# Substitutions in a minibinder against pantothenate synthetase

The target was a bacterial pantothenate synthetase.

Target sequence: MRFLLKVTIPTEAGNAGIKSGKLMKTIQSALEQLKPEAAYFTEVDGKRTGFIVTDLKNPSQIPAVAEPFFLGLDATVEFHPAMTPEDLMKAGPGIEQAVKTYGSM

Starting minibinder sequence: SRFSSDDSAFLQTLAATIVFLAPLPEATPAVTEFVRSQARKARRYARSGDPRRRLAGRLGAAMVQQIADFEGFFSDEDRAEIERLL

Modelled complex:
Amino acid sequence: MRFLLKVTIPTEAGNAGIKSGKLMKTIQSALEQLKPEAAYFTEVDGKRTGFIVTDLKNPSQIPAVAEPFFLGLDATVEFHPAMTPEDLMKAGPGIEQAVKTYGSM
Amino acid sequence: SRFSSDDSAFLQTLAATIVFLAPLPEATPAVTEFVRSQARKARRYARSGDPRRRLAGRLGAAMVQQIADFEGFFSDEDRAEIERLL
């Protein structure tokens, strides 16, 4: 299943991690291990933020994906199921049925 | 052409470095050594027998140069050393 990860690094931990070189080494190691479909790095609400698109086949993969960021960066990690436009099109019959059942309520 | 997972991780790490160093007023010794290591990796990649890795190396070298060019971030000596490693 495709996930969009939002990795948010607290300002203090991010500053300390950058100054020590630990932040960049942790990101490098995590990306080398995860091999994501895509990874983007930006700032959101003034905090260093990574958006990572990756396939997770089994919930047991969650700790191995999350813990490098938790332990290495004191980061929060949000796991969001993600759809492509094609996935959304395949959801059409289910959406149509939900509208029929609940849309006139 | 798509890069391998390792070549992508190299370039993505450099992209994160550019963005995440922006708030920092000057390099620490650890940051300087990390950037030196990336300069050496970029050169190694640019000398690979694999054309896709050579391209990742050249792009990586350009990104390291962008970091080296941050105004007032490195000493003149450290900037010169990073550039020599490219």

All structures and binding effects described here were predicted by computation, and none was measured.

## S5D

Binder S5, in helix 1, rested against target K35 and was replaced with aspartate. As modeled, S5D appeared to impair binding, so the starting sequence remained the working design. The variant could not be placed reliably on the target. Aspartate might have been expected to suit a nearby lysine, but binder D6 already paired with target K35, and more negative charge beside D6 may have been unfavorable.

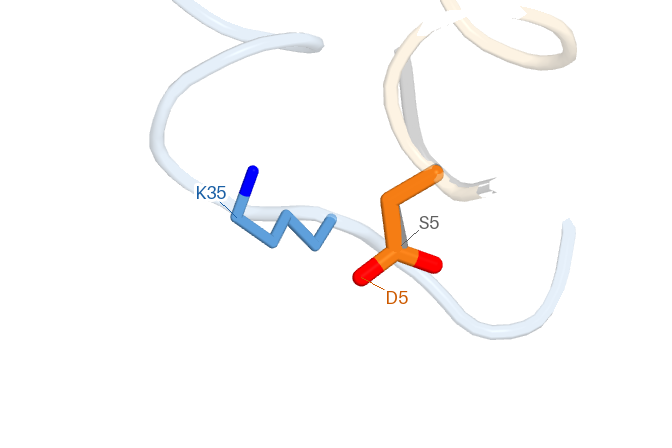
S5D overlaid on the earlier design's pose near target K35, with the old side chain gray, the new one orange and target residues blue. Here and below, any dashes link polar atoms that lie close in one sampled model; the discussion ignores those that don't recur across predictions.

## S37E

Binder S37, in helix 2, had no consistent contact with the target. The S37E variant's predicted affinity increased greatly, and it became the working design. The new glutamate formed a salt bridge with target K25, while binder L24 lost contact with target K19. The longer, acidic side chain probably helped by reaching a positive charge that serine had left unpaired.

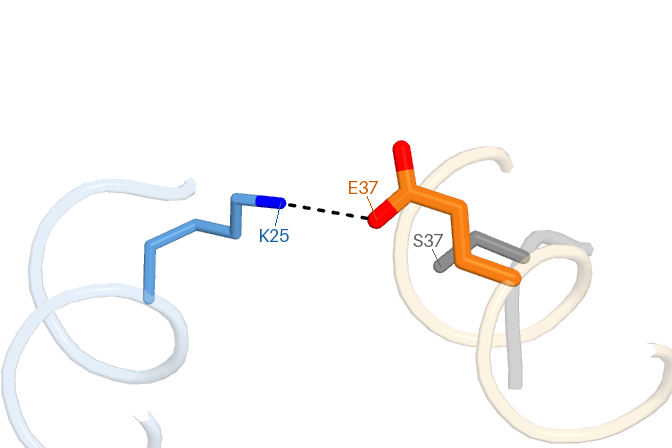
Binder S37E with target K25.

## A16L

Binder A16, in helix 1, lay against target F41. The binder bearing A16L was predicted to engage the target far less tightly than the working design, so alanine was retained. No dependable bound structure emerged, but leucine may have been too bulky for the space between the helix and the target's aromatic ring.

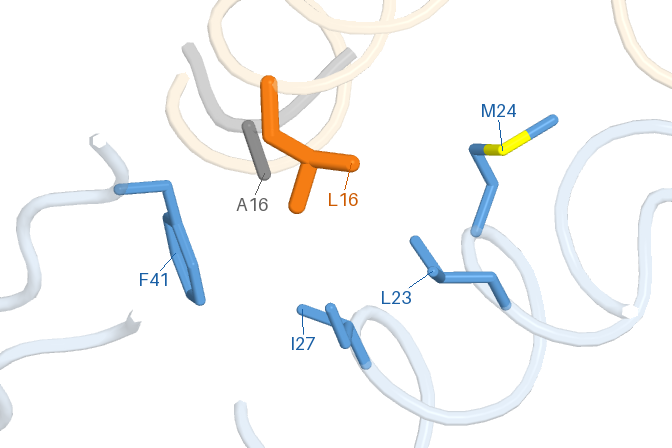
Binder A16L with target L23, M24, I27 and F41.

## E37R

Binder E37, the salt-bridge partner of target K25, was changed to arginine. Against the working design, E37R was computed to bind much more weakly, and glutamate stayed. The variant's position on the target was uncertain. Reversing the charge presumably turned attraction to the lysine into repulsion, consistent with the earlier benefit of an acid here.

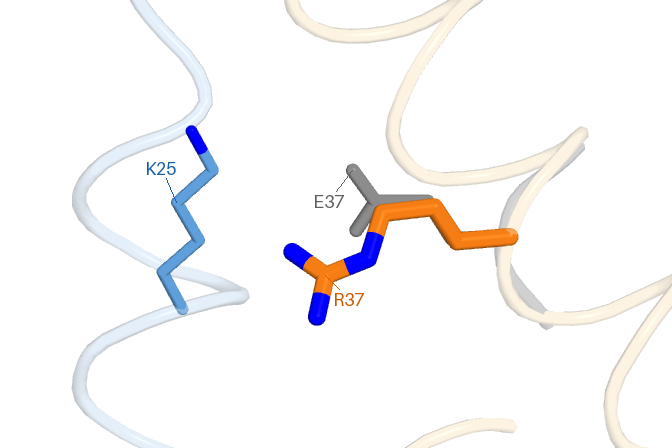
Binder E37R with target K25.

## L21F and Q38M

Binder L21, in helix 1, contacted target I18, while binder Q38, in helix 2, only grazed target Q28. The form carrying both L21F and Q38M was predicted to grip the target far less tightly and was set aside. Its contacts could not be assigned with confidence. Phenylalanine may have crowded target I18, but the effects of the two substitutions could not be separated.

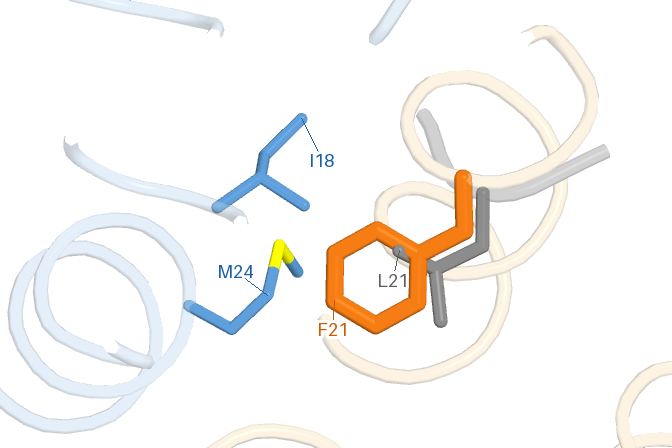
Binder L21F with target I18 and M24.

## F20Y

Binder F20, in helix 1, sat among target L23, I27, F41 and R48. Variant F20Y behaved in the prediction much like the working design, which kept phenylalanine. Tyrosine preserved those contacts and added hydrogen bonds to the backbone of target T42 and T49. Elsewhere, binder T17 gained contact with target M24, while binder Q12 and V19 parted from target A39 and F41, respectively. These losses, or the cost of burying a hydroxyl group, may have offset the new bonds.

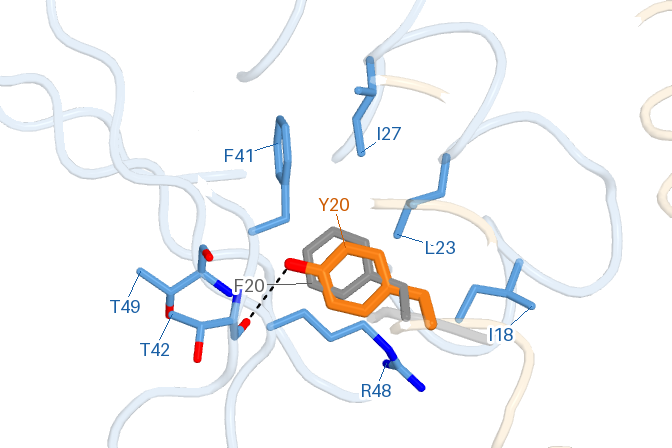
Binder F20Y with target I18, L23, I27, F41, T42, R48 and T49.

## S8R

Binder S8, in helix 1, lacked a steady partner on the target. When S8R was modeled, it appeared to enhance binding, and it was carried forward. Arginine donated a hydrogen bond to the backbone of target P36, and binder F20 picked up contact with target M24. The long side chain probably spanned a gap that serine could not.

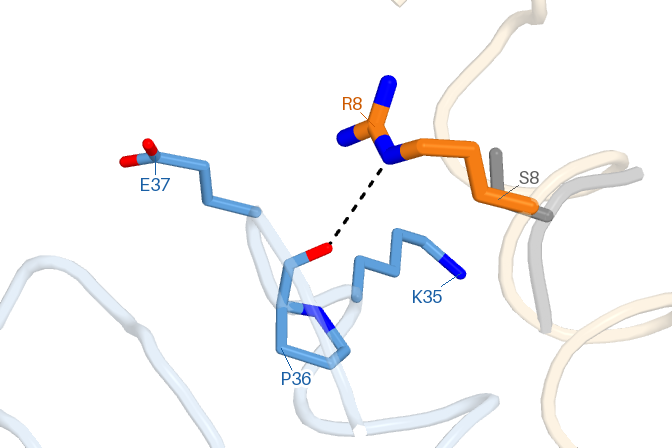
Binder S8R with target K35, P36 and E37.

## F20W and K41I

Binder F20 touched target M24, I27, F41 and R48, and binder K41, in helix 2, formed a salt bridge with target E32. With F20W and K41I together, predicted affinity decreased sharply, and neither was kept.

Tryptophan contacted target I9, L23, I27, F41, R48 and T49 and hydrogen-bonded to the T42 backbone, whereas isoleucine merely brushed target Q28. Binder Q38 gained a hydrogen bond to target Q28, but the salt bridges to target E32 and K25 disappeared, as did the bond from binder R8 to target P36. The lost polar interactions may have outweighed the larger ring's packing, although neither substitution was examined alone.

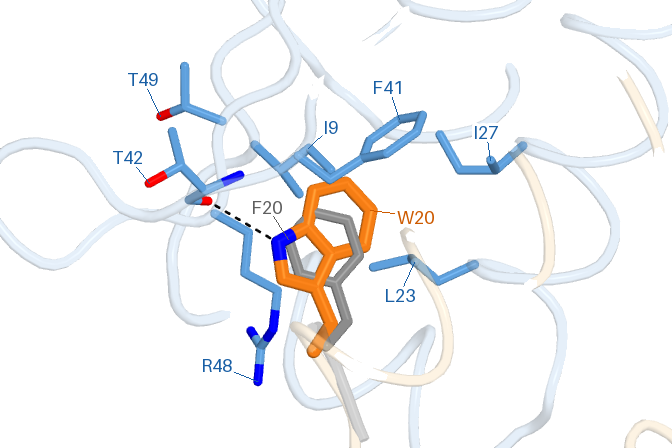
Binder F20W with target I9, L23, I27, F41, T42, R48 and T49.

## A16T

Binder A16, still against target F41, was changed to threonine. The resulting binder was predicted to engage the target much less tightly than the working design and was dropped. Threonine still touched F41, and binder T17, F20 and Q38 gained interactions with target M24, I18 and Q28, respectively. However, binder R8, Q12 and V19 lost theirs with target P36, A39 and F41. Together with A16L, this suggested that side chains larger than alanine disturbed the seating of helix 1.

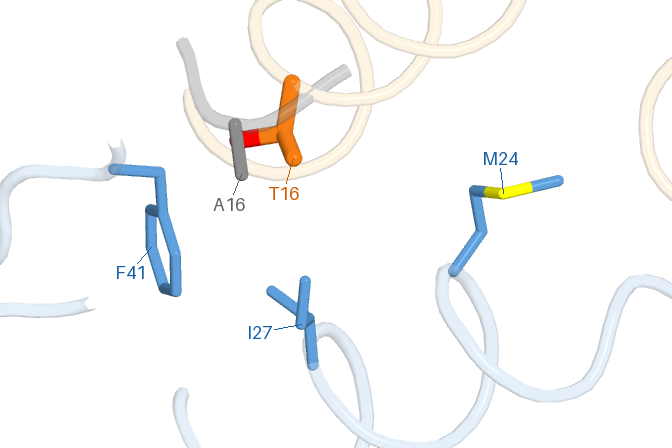
Binder A16T with target M24, I27 and F41.

## R8I

Binder R8, which hydrogen-bonded to the backbone of target P36, was replaced with isoleucine. Relative to the working design, computed binding was weaker, and arginine was retained. Isoleucine found no lasting target contact, and binder F20 lost touch with target M24. A shorter side chain with no hydrogen-bond donor apparently could not do arginine's job.

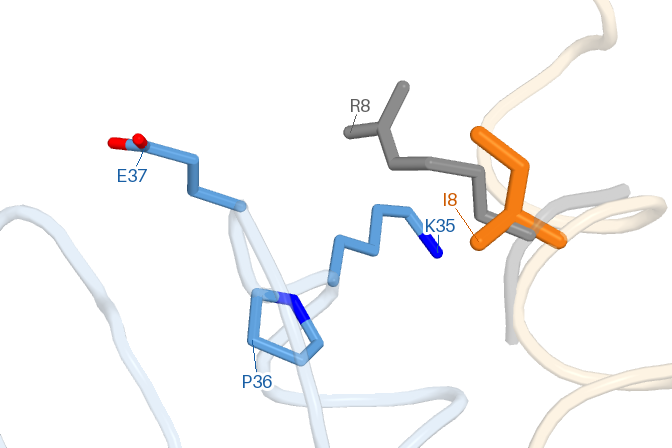
Binder R8I with target K35, P36 and E37.

## S5P

Binder S5, beside target K35, was this time changed to proline. The S5P form was predicted to grip the target more tightly and became the working design. Proline touched the same lysine, so the contacts did not explain the gain. Proline often suits the first turn of a helix and may have steadied the start of helix 1.

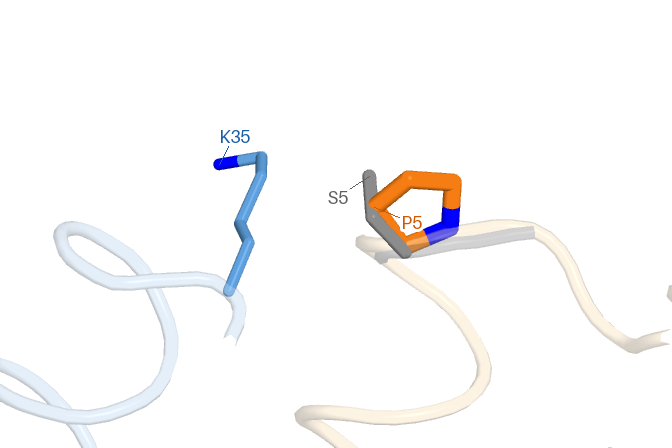
Binder S5P with target K35.

## Q12M

Binder Q12, in helix 1, leaned on target A39. Variant Q12M behaved as a roughly equivalent binder in the model and was not adopted. Methionine extended across target P36, A38 and A39, but binder R8 lost its hydrogen bond to the P36 backbone. The broader packing and the lost bond may have cancelled out.

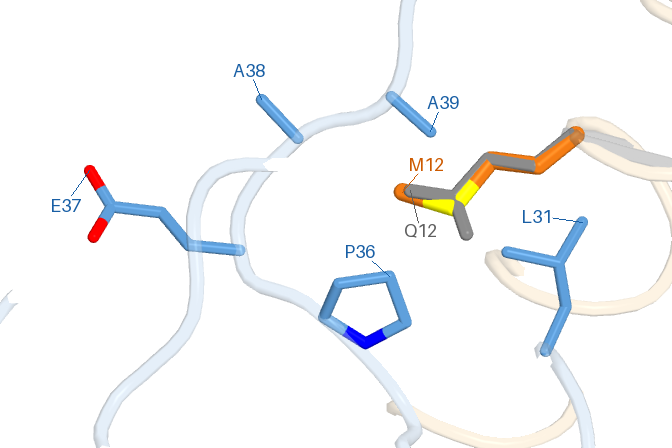
Binder Q12M with target L31, P36, E37, A38 and A39.

## T17A and F73L

Binder T17, in helix 1, made only glancing contact with target M24, and binder F73, in a loop, had no regular target contact. Modeled together, T17A and F73L appeared to enhance binding, and both were carried forward. Alanine settled against target M24, while the leucine remained off the interface. A small nonpolar residue may have fitted the methionine better, but an effect of F73L on the binder's own fold could not be excluded.

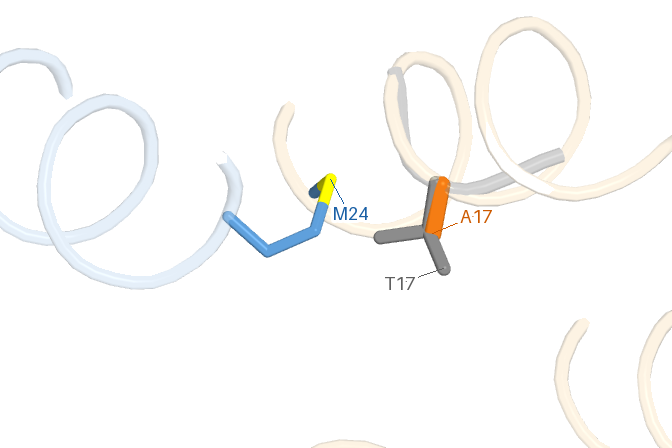
Binder T17A with target M24.

## L24Y

Binder L24, in the loop after helix 1, rested on target I18. The L24Y variant's predicted affinity decreased, so leucine stayed. Tyrosine kept that contact and hydrogen-bonded to target N15 and R48. Binder F20 gained contact with target L23, while binder A30 separated from target S20. The contacts gave no clear explanation, although hydrogen bonds that merely replace bonds to water often contribute little.

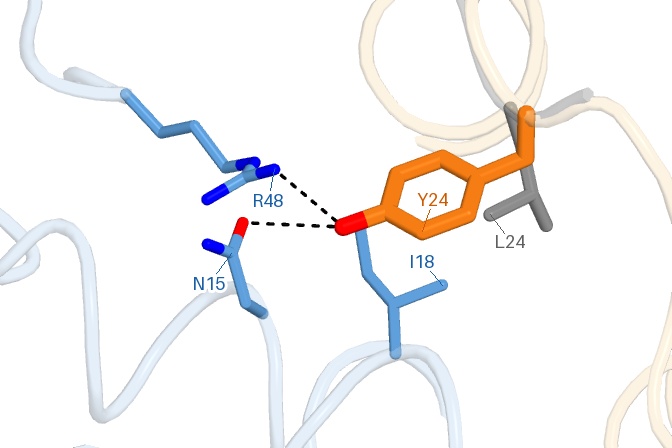
Binder L24Y with target N15, I18 and R48.

## A16F and V19F

Binder A16 and V19, a turn apart in helix 1, both touched target F41. The binder bearing A16F and V19F was computed to engage the target far less tightly, and the working design was unchanged. Binder F16 reached target I27, L31, A39, Y40 and F41, but binder F19 had no stable partner. Although binder F20 gained target L23, binder Q12, A17 and V31 lost target A39, M24 and I18, respectively. Bulk at position 16 plausibly displaced the helix, as inferred for leucine and threonine, though V19F may also have contributed.

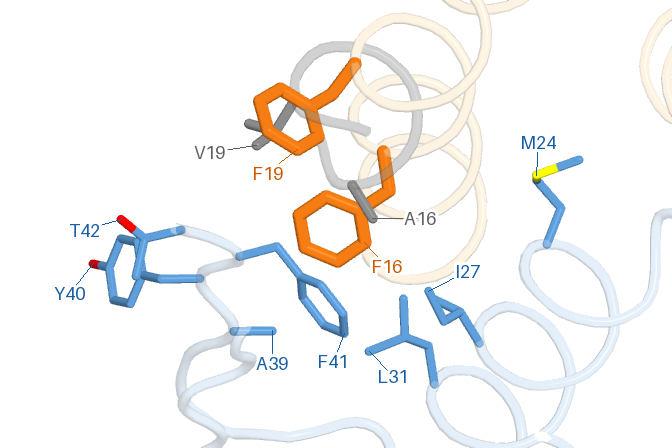
Binder A16F and V19F with target M24, I27, L31, A39, Y40, F41 and T42.

## L59I

Binder L59, in helix 3, made no persistent target contact. Compared with the working design, L59I was about equivalent in predicted binding and was not adopted. Isoleucine likewise stayed clear of the target, and binder A30 lost contact with target S20. This conservative exchange away from the interface probably mattered little.

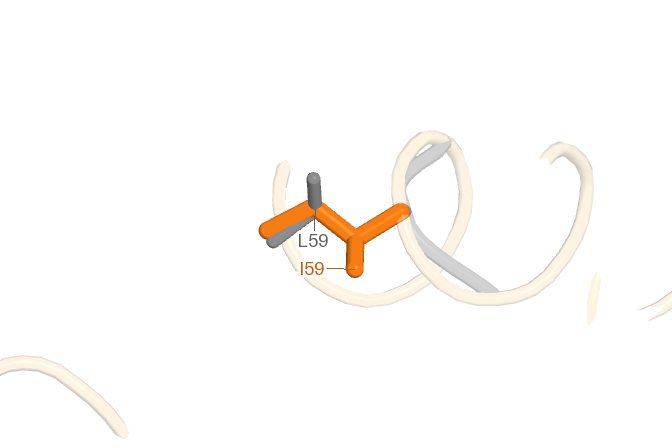
Binder L59I, with no target residue near enough to be drawn.

## The final design and what the predictions favored

The best design carried S5P, S8R, T17A, S37E and F73L. It had a confidently modeled interface and was predicted to bind far better than the starting design.

Final sequence: SRFSPDDRAFLQTLAAAIVFLAPLPEATPAVTEFVREQARKARRYARSGDPRRRLAGRLGAAMVQQIADFEGLFSDEDRAEIERLL

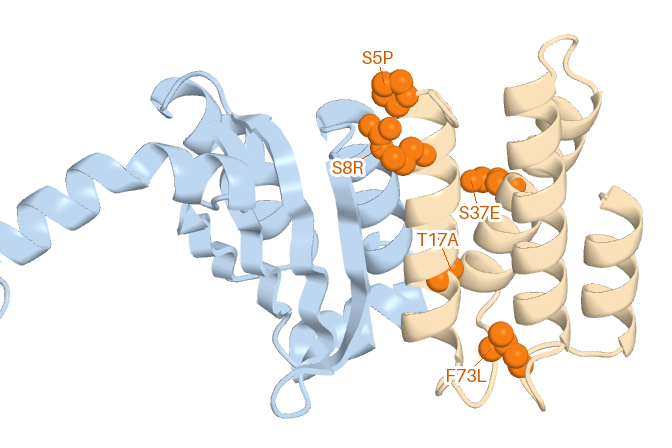
The final complex, with the target pale blue, the binder pale orange and side chains that differ from the start as orange spheres.

The predictions favored a close nonpolar fit along helix 1. Binder F20 lay against target I27, F41 and R48, and tyrosine served about equally well there. Binder A16 and V19 met target F41, and every variant that enlarged position 16 fared far worse. Alanine at binder position 17 met target M24, although its benefit was seen only alongside F73L. Binder L24 and V31 covered target I18, with leucine preferred over tyrosine at 24. Binder A9, T13, T28, A30 and F34 also touched the target but were never varied.

Around this core, the predictions favored complementary polar groups. An acid at binder position 37, facing target K25, gave the largest predicted gain, and binder D6 and K41 paired with target K35 and E32. Arginine at position 8 reached the target backbone, proline was preferred at 5, and glutamine or methionine suited 12.

The changes to avoid were added bulk at binder position 16, positive charge at 37, aspartate at 5 and isoleucine at 8, along with the pairs L21F with Q38M and F20W with K41I. Extra contacts from a larger side chain often came at the expense of others, so the predictions favored preserving the snug core while reaching unpaired polar groups at its edge.